Mutating a minibinder against a DUF938 protein

The target is a DUF938 domain-containing protein from a Gammaproteobacteria bacterium. Its site consists of a beta strand available for backbone pairing and an adjoining hydrophobic sheet face, bordered by charged residues.

Target sequence: MIDLLGNNEDLSRVDAIVCINVAHIVAWTGVERLFSIAANILESRGVLYFYGPYRYPDRTLEPSNVAFDRWLKEHNPVSGIRDYAAVESLAESSGFTLGGDRSMPSNNRSIWWVRETPAQQNDR

Starting binder, 67 residues: MRIKKAIIIVEAEDEDLESALKQVNITSPVLPELGIRKARLFYKDGDEWKEYPVEIDDDGKVRVIEQ

Backbone model:
């Protein structure tokens, strides 16, 4: 997936990127690179959307997701359910603002961020 | 709607288009609410990335726009 996005000129300006089952499958360094690539190819105010499970600090991870996290790590030690706080911090440092976070069936989430306008010009 | 160019990437071990479409349909209620109505769907079949143009209807159902 990273190799698809990183070197494809046809994808150099898009309004939305929808990633299904990415953040818990790829290594954390892959998640970091995905945000960097997305910041580069999305238009200003473009949307980056993630679907999958997350661990939240204010609630207990659901038993099905505890089992899934164990299964992920047994099959690939770099995989795992990510802490929402770590992903949100990465999003903010990459120039994104949270747009929404919606509960989905099977204890999954739809989370999306909006790419900020590059901090430069503006003014008035 | 200002979403004119969207891409959808499925990072599962999927073998074919039908499986990839089913995974996209999991997100179906949210995509049209965000204004995403047409996209390029990417998934990996073996060592190769496959791409299909798709549309998303008002109910969020996803289908290939024709080959």
């Amino acid at each position: 997936m990273i190799d698809l996005l990183g070197n494809n000129e046809d994808l150099s300006r898009v309004d939305a990127i929808v990633c299904i089952n990415v953040a818990h499958i790829v290594a954390w360094t892959g998640v970091e690179r995905l945000f960097s690539i997305a910041a580069n190819i999305l238009e200003s105010r473009g949307v980056l959307y993630f679907y999958g499970p997350y661990r939240y600090p204010d609630r207990t991870l659901e038993p099905s997701n505890v089992a899934f996290d164990r299964w992920l790590k047994e099959h690939n030690p770099v995989s795992g359910i990510r802490d929402y706080a770590a992903v949100e911090s990465l999003a903010e440092s990459s120039g994104f603002t949270l747009g929404g976070d919606r509960s989905m069936p099977s204890n999954n989430r739809s989370i999306w961020w909006v790419r900020e306008t590059p901090a430069q010009q503006n003014d008035r | 709607m200002r979403i004119k160019k969207a891409i959808i990437i499925v990072e599962a071990e999927d073998e074919d288009l039908e499986s990839a479409l089913k995974q996209v349909n999991i997100t179906s209620p949210v995509l049209p609410e965000l204004g995403i109505r047409k996209a390029r769907l990417f998934y990996k079949d073996g060592d190769e990335w496959k791409e299909y143009p798709v549309e998303i209807d008002d109910d969020g159902k996803v289908r290939v726009i024709e080959q």

All structures and binding outcomes here are computed predictions, and none is an experimental measurement.

The binder's first strand, Lys5 to Glu11, pairs with target Asp15 to Ile20. Two binder helices cover the sheet around target Tyr49, while the second and third strands reach target Leu4. Each design mutates the parent sequence, meaning the best one so far.

Design 1 changes Ile8 to Tyr, Val10 to Ile, Gln23 to Val and Val30 to Tyr. Predicted affinity falls sharply. The strand substitutions keep their contacts, but Val23 cannot make glutamine's hydrogen bond to target Asn21. In the second helix, Val30 nestles among target Tyr49, Arg102, Met104 and Trp112, whereas tyrosine retains only Met104, suggesting that the ring is too large.

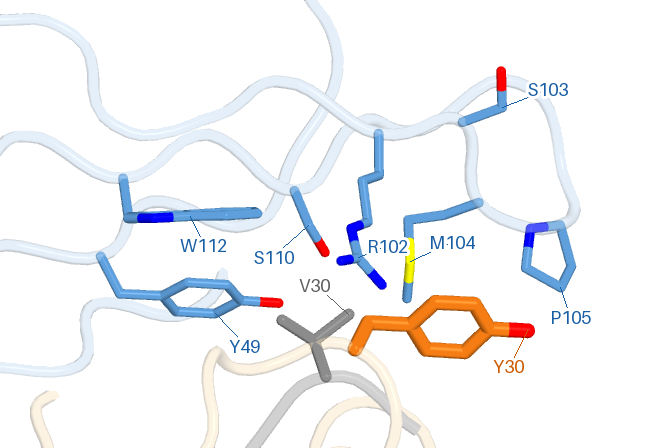
Val30 to Tyr, with the old side chain gray, the new one orange and target residues, including Tyr49 and Met104, blue. Throughout, dashed lines are the polar contacts of just the one model drawn; only those that persist from model to model count as bonds in the text.

Design 2 combines Ile3 to Tyr, Lys4 to Arg, Val30 to Arg and Leu34 to Asp. Computed binding goes down steeply. Arg30 puts a positive charge beside target Arg102, and Asp34 trades leucine's packing against target Tyr49 and Trp112 for a hydrogen bond to that tyrosine. Both charges probably suit this largely nonpolar patch poorly.

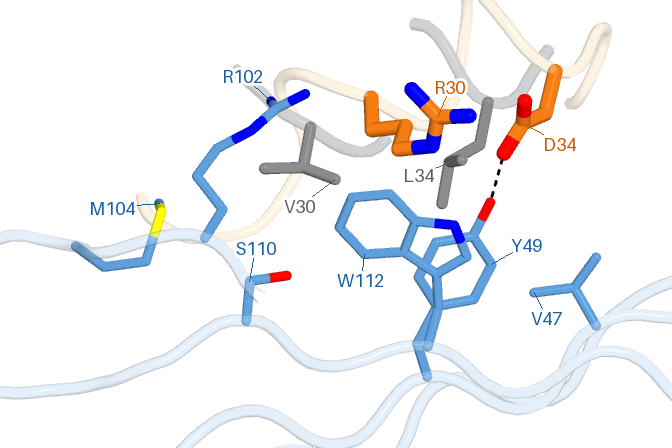
Val30 to Arg and Leu34 to Asp near target Tyr49, Arg102 and Trp112.

Design 3 introduces Ala6 to Glu, Glu33 to Gly and Phe42 to Met, and the modelled interface deteriorates greatly. Position 33 loses its salt bridge to target Arg102, and position 42 keeps target Leu4 but releases Leu11. Flexible glycine may also loosen the second helix, although these effects cannot be separated.

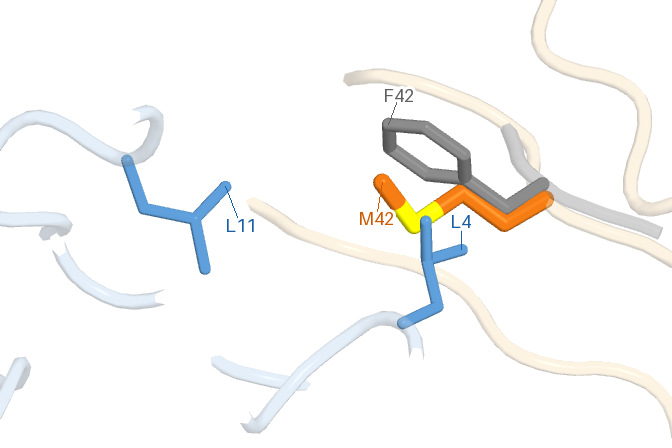
Phe42 to Met beside target Leu4 and Leu11.

Design 4, with Arg2 to Glu, Ala6 to Tyr and Val10 to Met, is expected to reduce affinity severely. Met10 gives up valine's packing against target Ile20, neither Glu2 nor Tyr6 finds a lasting partner, and the binder shifts. The paired strand may not accommodate the larger side chains.

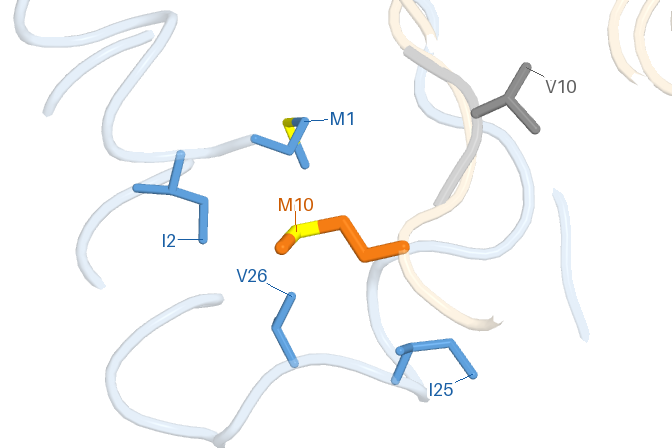
Val10 to Met near target Ile25 and Val26, with the old binder superimposed on the new pose.

Design 5 changes Lys5 to Arg, Val30 to Thr, Arg40 to Val and Phe42 to Gln. Predicted affinity holds about level, so the parent sequence stays. Arg5 reproduces lysine's contacts. Threonine, shaped like valine, still rests on target Tyr49 and Trp112 and adds a hydrogen bond to Arg102. Gln42 exchanges its leucine partners for target Met1 and the Ile2 backbone.

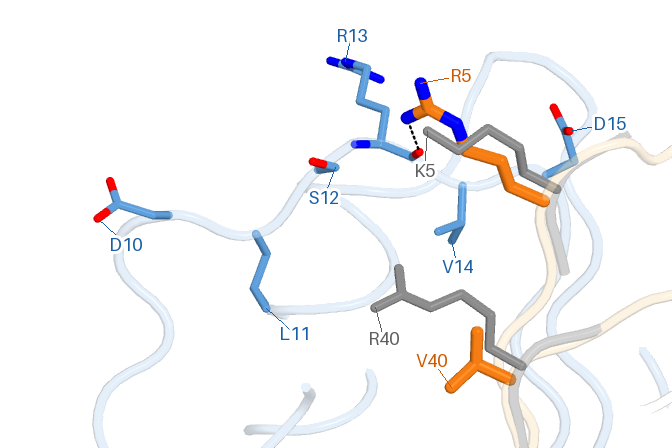
Lys5 to Arg and Arg40 to Val beside target Asp10 through Asp15.

Design 6 carries Ile9 to Tyr, Thr27 to Ile, Leu34 to Phe and Phe42 to Arg. Computed binding scarcely moves, and none is kept. Tyr9 preserves the strand pairing, Ile27 keeps threonine's partners, and Arg42 hydrogen-bonds to the backbone of target Leu5. Phe34 still covers target Tyr49 and Trp112 while adding Val47, so a nonpolar ring seems acceptable there.

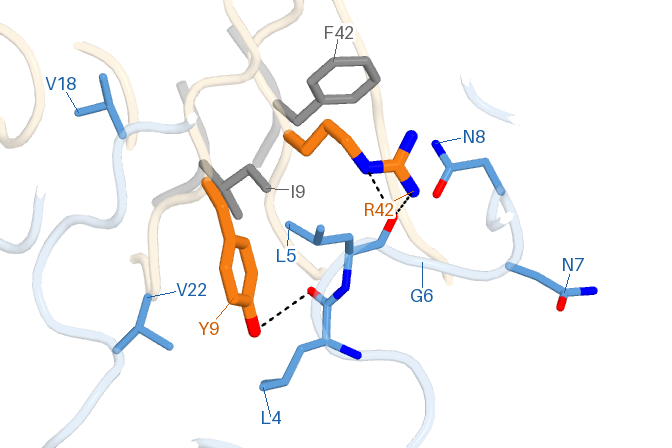
Ile9 to Tyr and Phe42 to Arg near target Leu4, Leu5 and Val22.

Design 7 combines Ile3 to Leu, Lys5 to Arg, Glu11 to Ile and Ile36 to Met. Predicted affinity rises, making this the parent sequence. At the strand's end, Ile11 keeps the backbone bond to target Ile20 and adds packing and a backbone hydrogen bond with Asn21. Isoleucine plausibly suits the neighbouring target Val22 and Ile25 better than a carboxylate does. Loop position 36 also moves from target Ala16 to Val18, so no single mutation can take the credit.

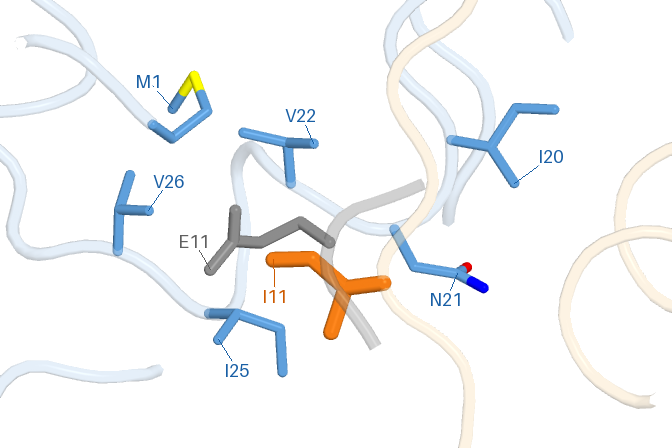
Glu11 to Ile among target Ile20, Asn21, Val22 and Ile25.

Design 8 introduces Arg2 to Met, Ala6 to Phe and Leu34 to Met. The modelled interface deteriorates. Met34 gains target Val18 but leaves Trp112. Phe6 leans on target Ala16, while binder positions 4 and 6 lose their backbone hydrogen bonds to target Asp15, which may loosen the start of the strand.

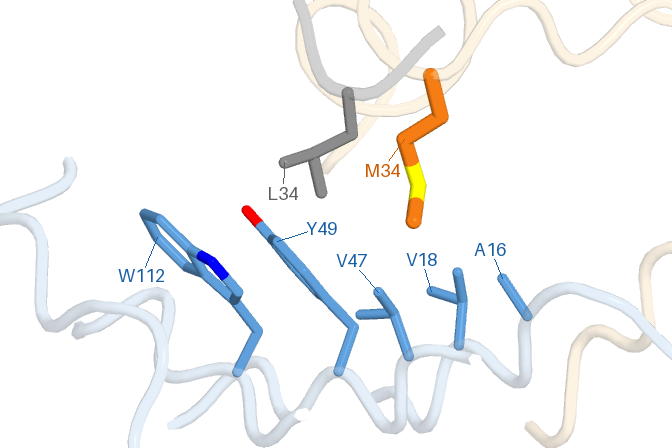
Leu34 to Met near target Val18, Tyr49 and Trp112.

With Arg2 to Glu, Lys4 to Gln, Ala6 to Leu and Glu33 to Phe in design 9, computed binding goes down. Glu2 gains a salt bridge to target Arg13, and Leu6 meets target Ala16 and Val18. However, the binder shifts, losing hydrogen bonds to target Asp15 and the bridge to Arg102. The new contacts apparently fail to offset the rearrangement.

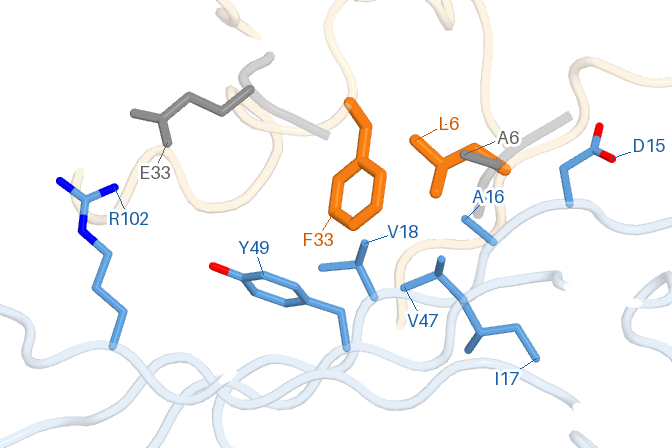
Ala6 to Leu and Glu33 to Phe with target Ala16, Val18 and Arg102.

Design 10 changes Lys4 to Phe, Arg5 to Phe, Leu34 to Tyr and Arg40 to Lys. Predicted affinity falls a long way. Phe5 cannot donate arginine's hydrogen bond to the backbone of target Arg13, and Tyr34 has no stable contact. Since phenylalanine was tolerated at position 34, the added hydroxyl may be hard to bury.

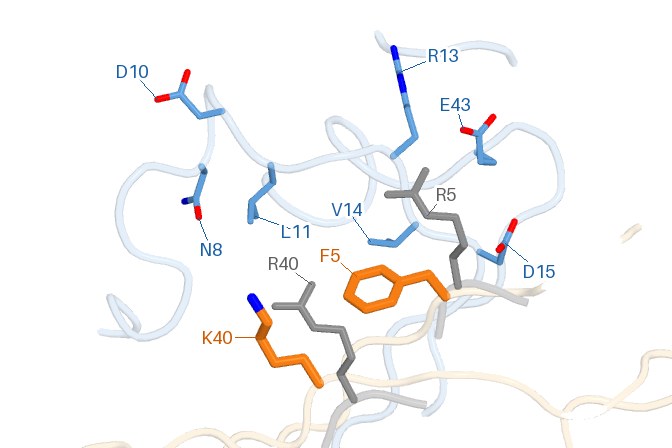
Arg5 to Phe and Arg40 to Lys near target Asp10, Arg13 and Asp15.

Design 11, with Ala6 to Val, Ile26 to Lys and Val30 to Ile, is expected to enhance affinity and becomes the parent sequence. Val6, a good strand former, rests on target Ala16, and Lys26 lies against target Tyr51, which isoleucine only grazed. Ile30 keeps valine's partners and may fill the space between them better. Binder Arg5 now also forms salt bridges with target Asp15 and Glu43. Any of these changes could contribute.

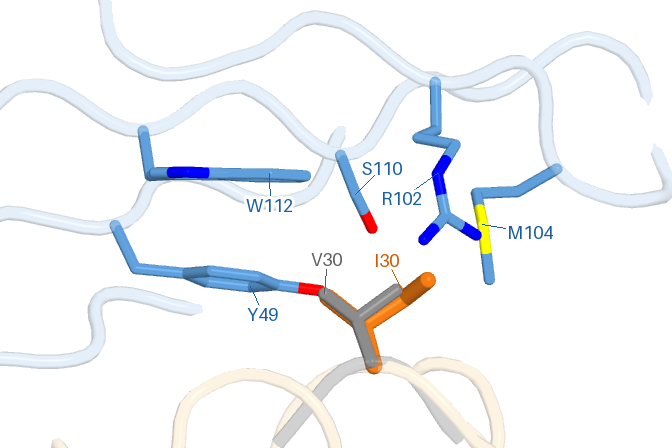
Val30 to Ile among target Tyr49, Arg102, Met104 and Trp112.

Design 12 carries Arg5 to Lys, Ile8 to Met, Lys26 to Tyr and Leu34 to His. The modelled interface deteriorates severely. Lys5 keeps the backbone pairing but loses the salt bridges and the bond to target Arg13. Tyr26 exchanges target Tyr51 for a hydrogen bond to Ser106. His34 disengages, again suggesting that this position needs a nonpolar side chain.

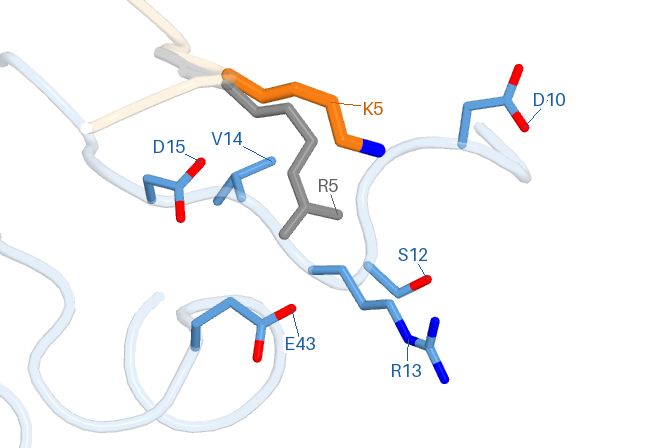
Arg5 to Lys beside target Arg13, Asp15 and Glu43.

Design 13 combines Leu3 to Phe, Glu13 to Pro, Gln23 to Glu and Ile30 to Val. Computed binding is essentially unchanged, and the parent sequence stands. Phe3 adds target Ala16, Pro13 stays off the interface, and Glu23 preserves the hydrogen bond to target Asn21. Val30 keeps all of isoleucine's partners, which cautions against crediting the earlier gain to Ile30 alone.

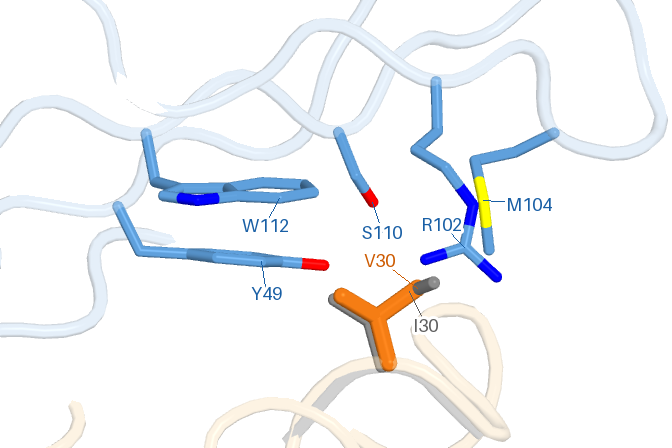
Ile30 to Val among target Tyr49, Met104 and Trp112.

Design 14 introduces Leu3 to Ala, Ile8 to His, Arg40 to Pro and Phe42 to Trp. Predicted affinity falls steeply. Ala3 no longer reaches target Val47, and Pro40 removes a salt bridge to target Asp10 while possibly distorting the second strand. Trp42 and His8 retain target Leu4 and Val18 respectively, though polar histidine is probably a poorer match for valine.

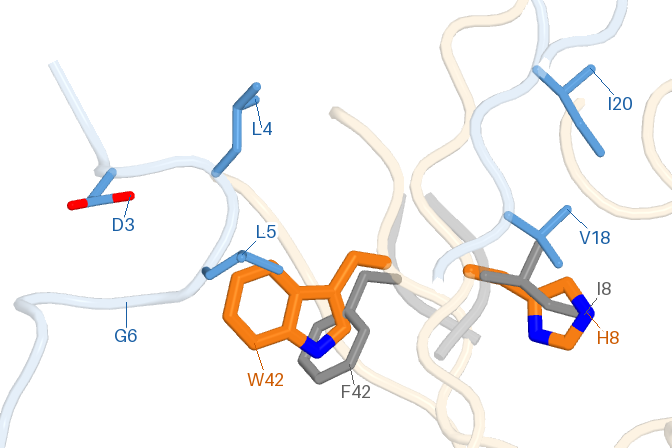
Phe42 to Trp and Ile8 to His near target Leu4 and Val18.

Design 15 changes Arg5 to Asp, Ala12 to Asp, Thr27 to Val and Ile30 to Ala, and computed binding goes down sharply. Val27 keeps its contacts, but Asp5 faces target Asp15 with a like charge, and Ala30 reaches only target Tyr49. Repulsion and an underfilled pocket are both likely costs.

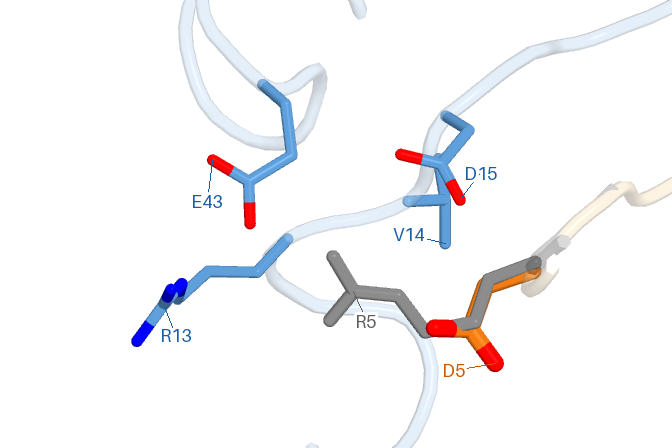
Arg5 to Asp beside target Asp15 and Glu43.

Design 16, with Ile11 to Lys, Lys26 to Ile, Ile30 to Val and Glu51 to Met, is expected to reduce affinity. Lys11 loses target Ile25 and the backbone hydrogen bond to Asn21, consistent with a preference for nonpolar residues at position 11. In the first helix, Ile26 only brushes target Tyr51.

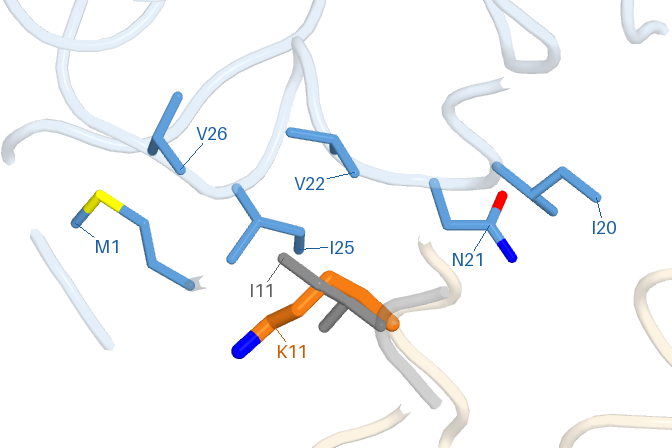
Ile11 to Lys near target Asn21, Val22 and Ile25.

Design 17 combines Ile7 to Lys, Ile8 to Leu, Val10 to Ala and Met36 to Arg. The modelled interface deteriorates greatly. Lys7 stays paired but leaves target Ile17 for Leu11, Val14 and Ile41, where its charge is probably costly. Ala10 hardly reaches target Ile20, and Arg36 abandons methionine's packing against target Ala16 and Val18.

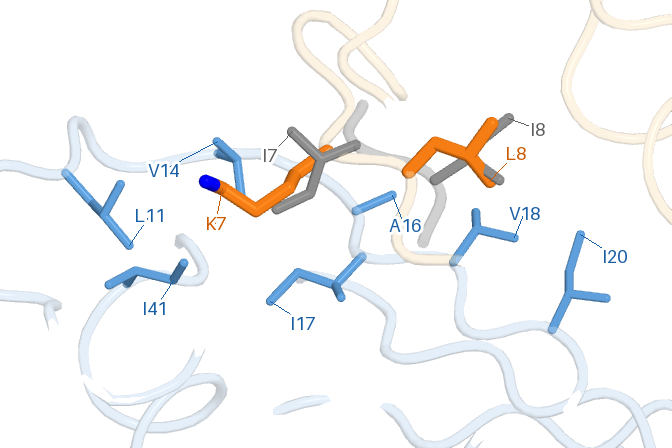
Ile7 to Lys and Ile8 to Leu with target Leu11, Val14, Ile17 and Val18.

Design 18 carries Arg5 to Met, Val24 to Gln and Trp49 to Asp. A large fall in predicted affinity follows. Uncharged Met5 cannot bridge to target Asp15 and Glu43, and both Gln24 and binder Thr27 lose their packing against target Ile20, suggesting a less well seated first helix. Asp49 still touches target Leu4, but offers a charge in place of a broad ring.

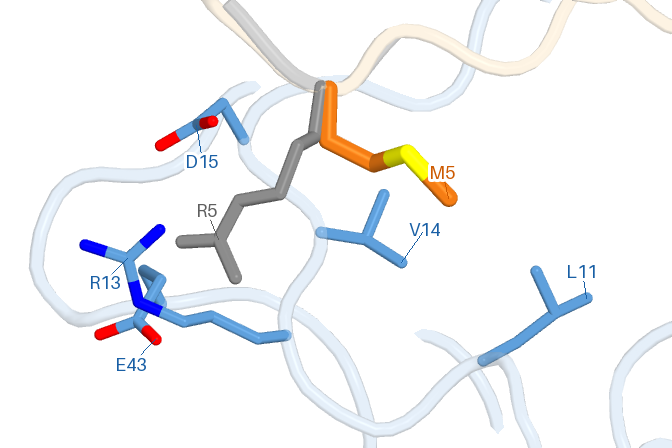
Arg5 to Met near target Val14, Asp15 and Glu43.

Design 19 changes Ile9 to Leu, Ile30 to Val and Glu33 to Leu. Computed binding stays about the same, and the mutations are not retained. Leu9 and Val30 preserve their predecessors' contacts. Leu33 gives up the salt bridge to target Arg102, so that bridge appears dispensable here and may not explain the earlier losses.

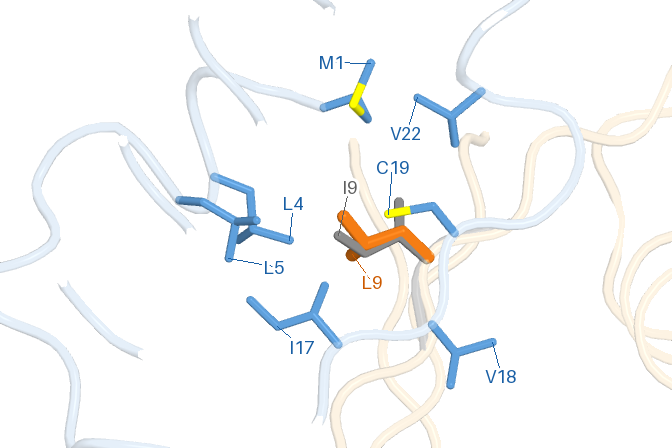
Ile9 to Leu beside target Leu5 and Val18.

The best overall is design 11, whose predicted affinity is far above that of the start and whose interface is modelled with confidence. It carries Ile3 to Leu, Lys5 to Arg, Ala6 to Val, Glu11 to Ile, Ile26 to Lys, Val30 to Ile and Ile36 to Met.

Final sequence: MRLKRVIIIVIAEDEDLESALKQVNKTSPILPELGMRKARLFYKDGDEWKEYPVEIDDDGKVRVIEQ

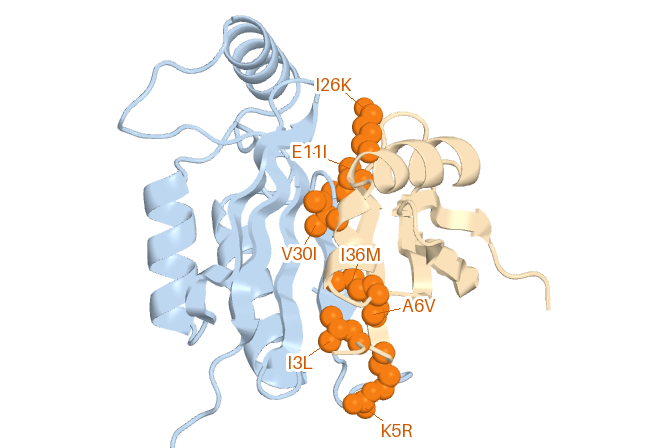
The final complex, with the target pale blue, the binder pale orange and side chains that differ from the start as orange spheres.

Because the mutations came in groups, preferences at single positions are inferences. The predictions favor a binder strand paired along target Asp15 to Ile20, with valine or isoleucine at positions 6 to 11 and some latitude at 9. They favor arginine at binder position 5, where it can reach target Asp15, Glu43 and the Arg13 backbone, and a hydrogen-bonding residue at 23 for target Asn21.

Over the sheet, the predictions favor binder Val24 against target Ile20, a compact branched residue at 30 and leucine or phenylalanine at 34 against target Tyr49 and Trp112, and a nonpolar residue at 36. Binder positions 33, 40 and 42 appear more forgiving, though designs with Gly33, Pro40, Met42 or Trp42 fare poorly. The changes to avoid are acidic or uncharged residues at 5, bulky ones at 6, charges within the strand's hydrophobic stretch, tiny, bulky or positive residues at 30, and polar groups at 34.